The binder covers a mostly β-strand surface of a cold-shock-domain protein from Erysipelotrichales, where exposed aromatic and aliphatic side chains lie among charged loops. The binder is a nanobody, with three binding loops called CDR1, CDR2 and CDR3.

Target sequence: MLSKDEDRCVHGTCIWFSDEKGYGFLLSDDGVSSMVHYTDIKEPGFKRLYRGQRVTYEELETEKGRSARRVKYVKDFTSIADHSSL

Starting nanobody: DVQLVESGGGLVQPGGSLRLSCAYSGSGARVQAVDWYRQAPGKERELVAGILLIRGFYADSTNYADSVKGRFTISRDSAKNTVYLQMNSLKPEDTAVYYCNAIATRGKVVEFYWGQGTQVTVSS

A model of the two together, with the target as the first chain:
Amino acid sequence: MLSKDEDRCVHGTCIWFSDEKGYGFLLSDDGVSSMVHYTDIKEPGFKRLYRGQRVTYEELETEKGRSARRVKYVKDFTSIADHSSL
Amino acid sequence: DVQLVESGGGLVQPGGSLRLSCAYSGSGARVQAVDWYRQAPGKERELVAGILLIRGFYADSTNYADSVKGRFTISRDSAKNTVYLQMNSLKPEDTAVYYCNAIATRGKVVEFYWGQGTQVTVSS
């Protein structure tokens, strides 16, 4: 549950992820990078992302830079169609 | 327009070492990560090692396939725009064409680039 002023849903791409270290980096479609920890990936069965994986997430500012929360895979049909209908 | 040029492949005896280089260049795009992949005859291309080239706290973070941990080391020289793969204790099973791969950004666009590959052959 995030603040009502920060209810942002961002689309982006995983640029790098380390299974060993349990974190990676996402690049938003607006060009902003965010760190993602595996515990913030909210998909069943996976605690990782692959390079090139399309995702949606919430951005939060931290002392080390931006972090991603509630990271979910983009379903090509549903998520993309909803955004492009604007 | 990111160009990747691999070098350093060759024939080596088991137990030997090689260092592969991946020189990346181009304008208008920022290289964010470089991975090494390999493909042996009759097998699928597989990840070997990767390195994150972003700035800040997580710069130079690395990732390795289990089969090469402890034997291979990925590194970079930022002044030369080059990523290296030091391969020690080589085994015949490491025989493959080795490819570097870059993920780069051009504004909002994410692009993937492949090199042409360099052959590594481990044989007595």
């Amino acid at each position: 549950m995030l603040s009502k002023d920060e209810d942002r849903c961002v689309h982006g791409t995983c640029i790098w992820f380390s299974d060993e270290k349990g974190y990676g980096f996402l690049l938003s479609d607006d060009g902003v990078s965010s760190m993602v920890h595996y515990t913030d990936i909210k998909e069943p069965g996976f605690k990782r992302l692959y390079r090139g994986q399309r995702v949606t997430y919430e951005e939060l500012e931290t002392e080390k830079g931006r972090s991603a929360r509630r990271v979910k895979y983009v379903k090509d049909f549903t998520s993309i169609a909803d955004h492009s209908s604007l | 327009d990111v160009q990747l040029v691999e070098s350093g492949g060759g024939l080596v005896q088991p137990g030997g070492s090689l260092r592969l280089s991946c020189a990346y260049s181009g304008s208008g795009a920022r290289v964010q990560a470089v991975d090494w992949y390999r493909q042996a005859p009759g097998k699928e291309r597989e990840l070997v090692a990767g390195i994150l080239l972003i700035r800040g706290f997580y710069a130079d973070s690395t990732n390795y396939a289990d089969s090469v941990k402890g034997r291979f080391t990925i590194s970079r020289d930022s002044a030369k725009n080059t990523v290296y793969l030091q391969m020690n204790s080589l085994k015949p099973e490491d025989t493959a064409v080795y490819y570097c791969n870059a993920i780069a950004t051009r504004g909002k666009v994410v692009e993937f680039y492949w090199g042409q590959g360099t052959q590594v052959t481990v044989s007595s």

Every structure and binding effect described here is computed, and none is measured. Residues are numbered sequentially along each chain, without an antibody scheme. Each mutant carries swaps in the nanobody and is compared with the incumbent, the best design so far.

## Mutant 1

What do Leu52→Tyr and Phe57→Met do in CDR2? The modelled interface deteriorates. Leu52 rests on target Trp16 and Phe25, and Phe57 on target Lys64. The mutant cannot be placed reliably, so its contacts are unknown, though tyrosine may crowd the two target rings.

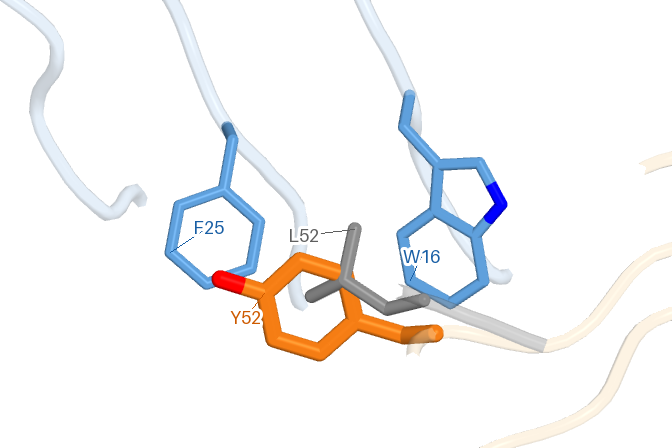
Leu52→Tyr beside target Trp16 and Phe25, with the old side chain gray, the new one orange and target residues blue. Dashes in these pictures mark polar contacts in a single prediction; the text follows the consensus of the predictions, so the two can differ.

## Mutant 2

How do Ile103→Leu and Lys108→Arg fare in CDR3? The pair is superior by the score and becomes the incumbent. Leu103 keeps isoleucine's contacts with target Ile15 and Arg51, perhaps fitting better, and binder Tyr58 gains target Ser33. Arg108, however, gives up lysine's salt bridge to target Asp30 and approaches the like-charged target Arg54, so the contacts explain the gain poorly.

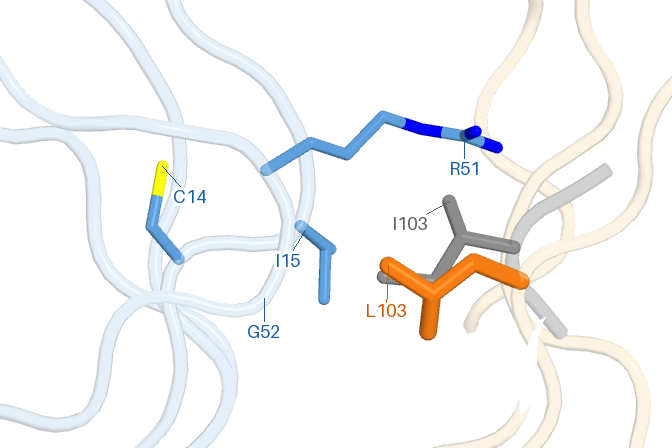
Ile103→Leu with target Ile15, Arg51 and Gly52.

## Mutant 3

What follows from Asp35→Tyr in CDR1 and Thr105→Asp in CDR3? They are predicted to weaken binding greatly, and no dependable pose emerges. Asp35 forms a salt bridge with target Arg51, which neutral tyrosine cannot do. Thr105 has no lasting contact in the incumbent, making the lost charge pair the likelier cause.

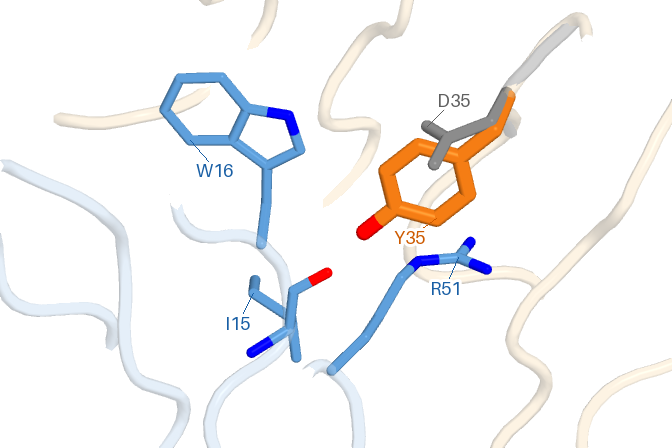
Asp35→Tyr, overlaid on the earlier pose, with target Ile15, Trp16 and Arg51.

## Mutant 4

What about Gln32→Asn and Ala33→Ser in CDR1, with Ile54→Val in CDR2? The modelled interface improves, and all three are kept. Ala33 only grazes target Ile15 and Arg51, whereas serine hydrogen-bonds to the Ile15 backbone and twice to Arg51. Asn32 stays on target Leu27, and position 54 moves from target Ile15 to target Ser33. The new hydrogen bonds plausibly help, although no swap is tested alone.

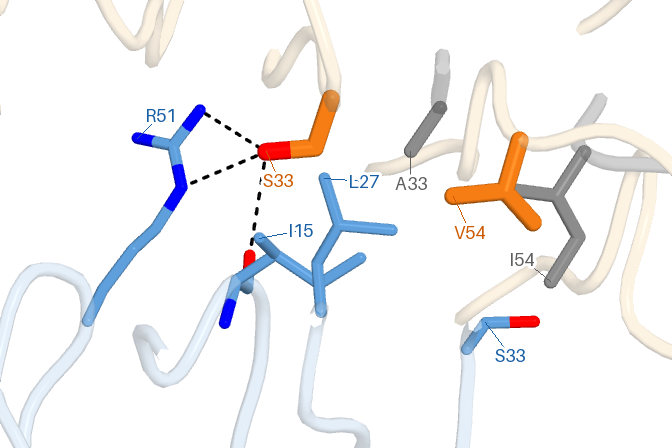
Ile54→Val and Ala33→Ser with target Ile15, Leu27, Ser33 and Arg51.

## Mutant 5

How do Arg55→Leu in CDR2 and Ala104→Val in CDR3 compare? They are predicted to be helpful and are carried forward. Arg55 merely brushes target Ser33, while leucine lies against target Phe25. Neither residue at 104 holds a contact. Binder framework residues Ser61, Thr62 and Asn63 gain hydrogen bonds to target Trp16 and Lys21, while Asn32, Val54 and Phe57 lose contacts, suggesting a broader resettling.

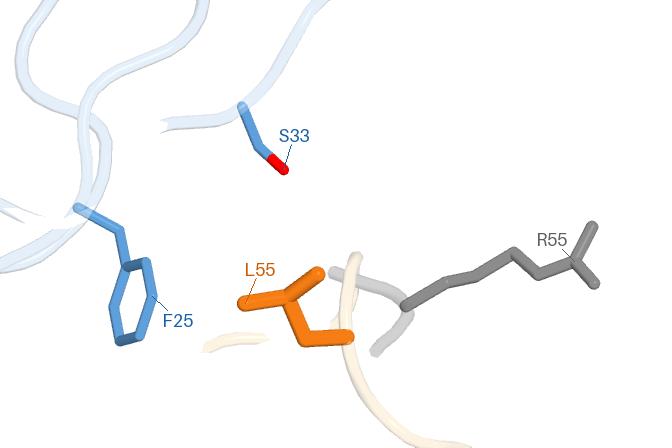
Arg55→Leu near target Phe25 and Ser33, with the old binder overlaid on the new pose.

## Mutant 6

What happens with Leu55→Asp in CDR2 and Thr105→Ser in CDR3? This mutant is superior by the score and takes over as incumbent. Asp55 gives up target Phe25, and Ser105 trades target Thr13 for a faint touch on Leu27. Any benefit seems indirect: binder Val54 reaches target Phe25, Phe57 regains Lys64, and Tyr58 adds Tyr23, although binder Ser61 and Val110 lose backbone hydrogen bonds.

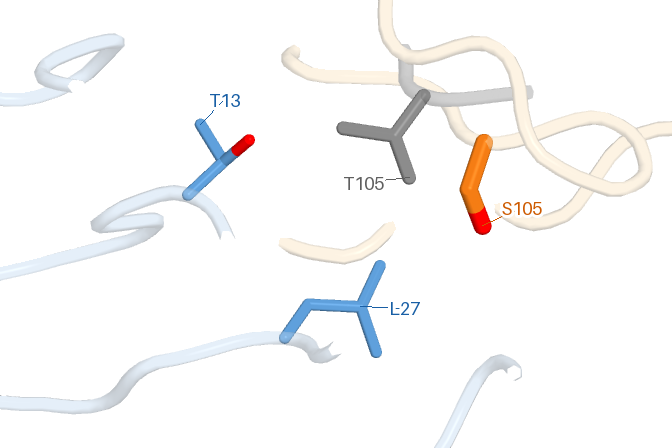
Thr105→Ser with target Thr13 and Leu27.

## Mutant 7

What is the effect of Arg30→Leu in CDR1 and Leu103→Asp in CDR3? The modelled interface deteriorates sharply, leaving no trustworthy pose. Leucine cannot supply Arg30's side-chain hydrogen bonding to the backbone of target Gly31. Aspartate could pair with target Arg51, but probably suits the greasy target Ile15 much less than Leu103 does.

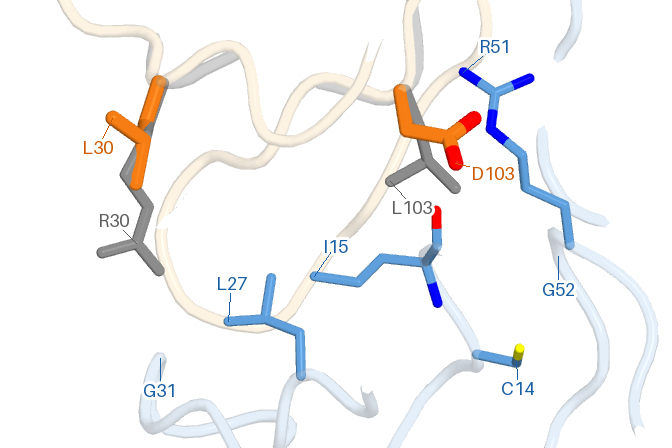
Leu103→Asp and Arg30→Leu, overlaid on the earlier pose, with target Ile15, Gly31 and Arg51.

## Mutant 8

How do Phe57→Tyr in CDR2 and Phe112→Trp in CDR3 turn out? Together they are far inferior by the score. Tyr57 still meets target Lys64. Trp112 retains phenylalanine's packing against target Arg51, Gly52, Ile80 and Asp82, and its backbone bonds to Ala81 and His83. These unchanged contacts leave the loss unexplained.

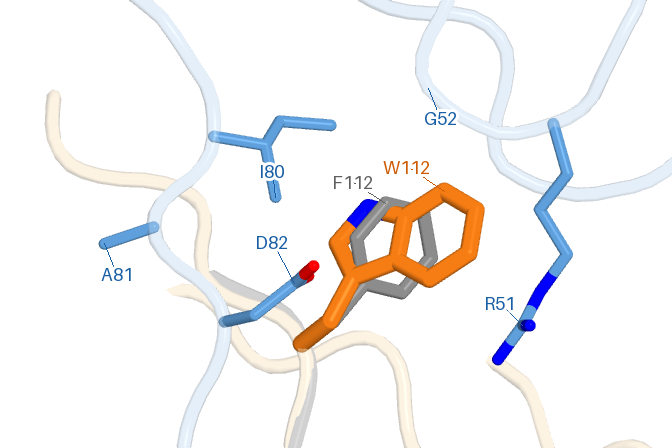
Phe112→Trp among target Arg51, Gly52, Ile80, Ala81 and Asp82.

## Mutant 9

What comes of Asn32→Leu in CDR1 and Tyr58→Pro in CDR2? The pair is predicted to be harmful. Leu32 keeps target Ile15 and adds Leu27, but Pro58 holds none of tyrosine's contacts with target Tyr23, Phe25, Met35 and Lys64. Binder Phe57 replaces Val54 on target Phe25, which apparently cannot compensate for the missing ring.

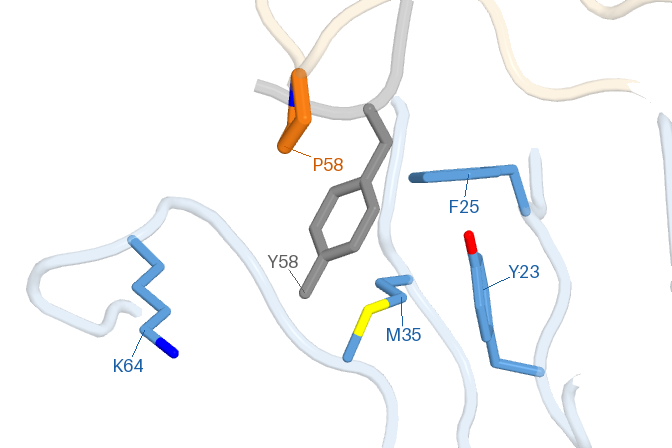
Tyr58→Pro with target Tyr23, Phe25, Met35 and Lys64.

## Mutant 10

Where do Asn101→Ser and Glu111→Tyr in CDR3 lead? Predicted binding weakens greatly, and the mutant's placement is uncertain. Asn101 hydrogen-bonds to target Arg51, and Glu111 to target His83. Serine may be too short to keep the former link, and tyrosine may fit the latter poorly.

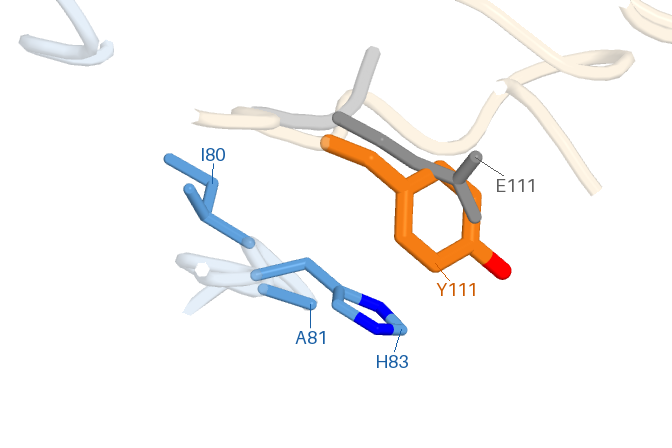
Glu111→Tyr near target Ile80, Ala81 and His83.

## Mutant 11

What do Asn32→His in CDR1, with Ala102→Gly and Phe112→Tyr in CDR3, bring? The result is much inferior by the score, with no reliable pose. In the incumbent, Asn32 touches target Ile15, Ala102 skims target Arg51, and Phe112 nestles by target Gly52 and Ile80. Glycine may loosen the loop, or tyrosine's hydroxyl may lack room, but the causes cannot be separated.

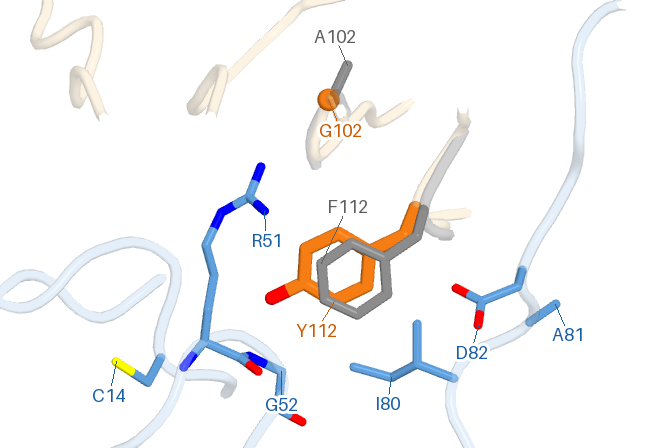
Phe112→Tyr and Ala102→Gly, overlaid on the earlier pose, with target Arg51, Gly52 and Ile80.

## Mutant 12

How does the nanobody respond to Tyr58→Arg in CDR2 and Asn101→Asp in CDR3? Its modelled interface deteriorates severely. Asp101 exchanges asparagine's hydrogen bonds to target Arg51 for a salt bridge, but Arg58 leaves tyrosine's aromatic patch, and binder Glu111 stops packing against target His83. A new charge pair seemingly does not offset the lost packing.

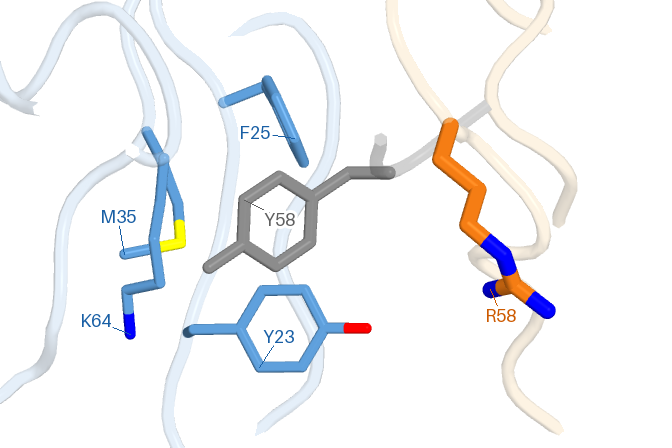
Tyr58→Arg with target Tyr23, Phe25, Met35 and Lys64.

## Mutant 13

What results from Ser33→Glu in CDR1 and Tyr58→Met in CDR2? They are predicted to be very harmful, and no credible pose is found. Glutamate is probably too long to reproduce serine's close hydrogen bonds to target Ile15 and Arg51. Methionine is hydrophobic but lacks the flat ring that Tyr58 sets against target Tyr23 and Phe25.

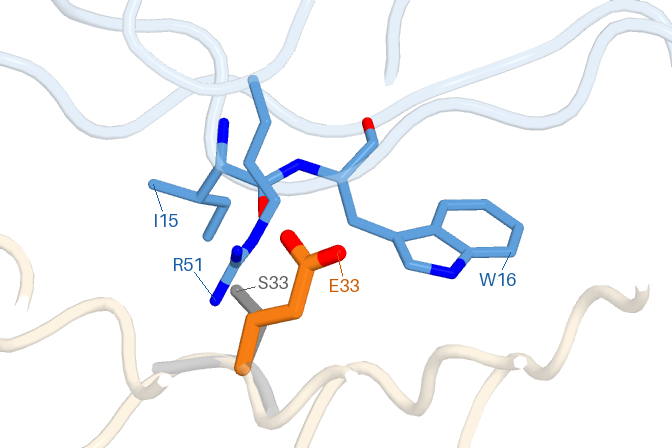
Ser33→Glu, overlaid on the earlier pose, with target Ile15, Trp16 and Arg51.

## Mutant 14

What about Asp35→Glu in CDR1 with Leu52→Trp in CDR2? Predicted binding weakens steeply, and the pose is doubtful. Glutamate keeps the charge that pairs Asp35 with target Arg51, but its extra length may spoil the geometry. Tryptophan, like tyrosine earlier, may overfill Leu52's place against target Ile15, Trp16 and Phe25.

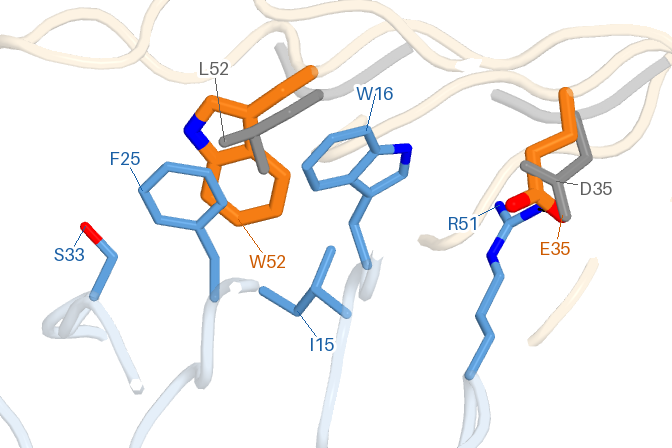
Leu52→Trp and Asp35→Glu with target Ile15, Trp16, Phe25 and Arg51.

## Mutant 15

What does restoring two starting residues, Asn32→Gln in CDR1 and Ser105→Thr in CDR3, do? The mutant is inferior by the score. Position 32 shifts from target Ile15 to Leu27, which position 105 still only grazes. Binder Phe57 and Tyr58 find new neighbours, but Val54, Tyr58 and Ser61 lose packing on target Phe25, Tyr23 and Trp16, respectively, which may explain the decline.

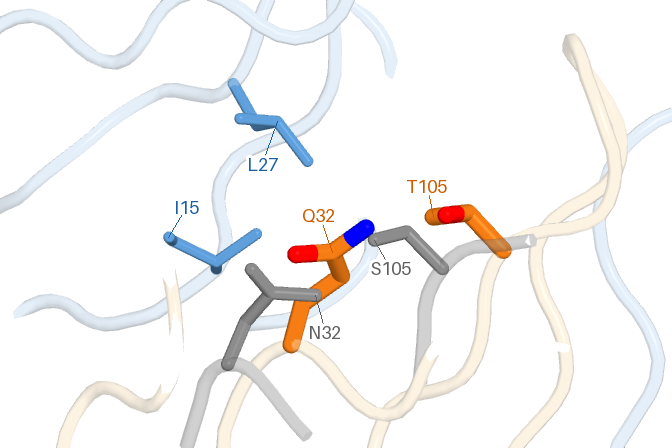
Asn32→Gln and Ser105→Thr with target Ile15 and Leu27.

## Mutant 16

How do Phe57→Leu in CDR2 and Leu103→Phe in CDR3 perform? The modelled interface deteriorates drastically, and no convincing pose remains. Leucine offers target Lys64 less surface than Phe57 does, while phenylalanine may be too bulky for Leu103's spot by target Ile15 and Arg51.

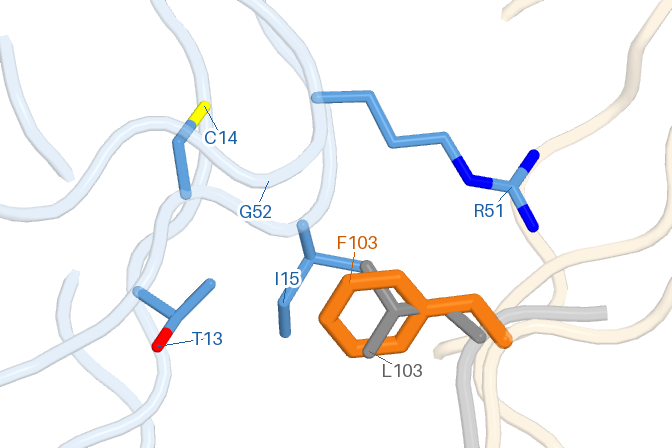
Leu103→Phe with target Ile15, Arg51 and Gly52.

## What the target wants

The best design is mutant 6, far superior to the start by the score and with a confidently modelled interface. It carries Gln32→Asn, Ala33→Ser, Ile54→Val, Arg55→Asp, Ile103→Leu, Ala104→Val, Thr105→Ser and Lys108→Arg.

Final nanobody: DVQLVESGGGLVQPGGSLRLSCAYSGSGARVNSVDWYRQAPGKERELVAGILLVDGFYADSTNYADSVKGRFTISRDSAKNTVYLQMNSLKPEDTAVYYCNALVSRGRVVEFYWGQGTQVTVSS

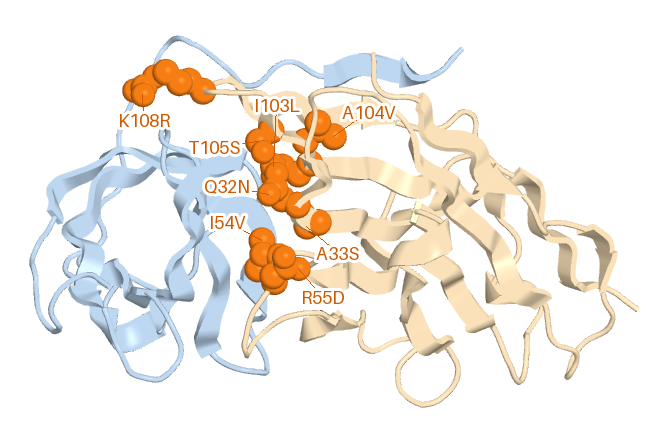
The final complex, with the target pale blue, the binder pale orange and side chains that differ from the start as orange spheres.

Because the swaps come in groups, preferences at single positions are inferences. Around target Arg51 and Ile15, the predictions favor compact polar partners, binder Ser33, Asp35 and Asn101, beside an aliphatic Leu103. Over target Trp16, Tyr23, Phe25 and Lys64, they favor modest hydrophobes at binder positions 52 and 54, with the rings of Phe57 and Tyr58.

Binder Phe112 packs by target Gly52 and Ile80, Glu111 hydrogen-bonds to target His83, and the backbones of Phe112 and Trp114 pair with the target's C-terminal strand. In the final model, binder Arg108 and Lys69 add salt bridges to target Asp30 and Glu20, respectively.

The predictions argue against larger rings at binder positions 52 and 112, charge or aromatic bulk at 103, longer side chains than serine at 33 or aspartate at 35, and removing the ring at 58.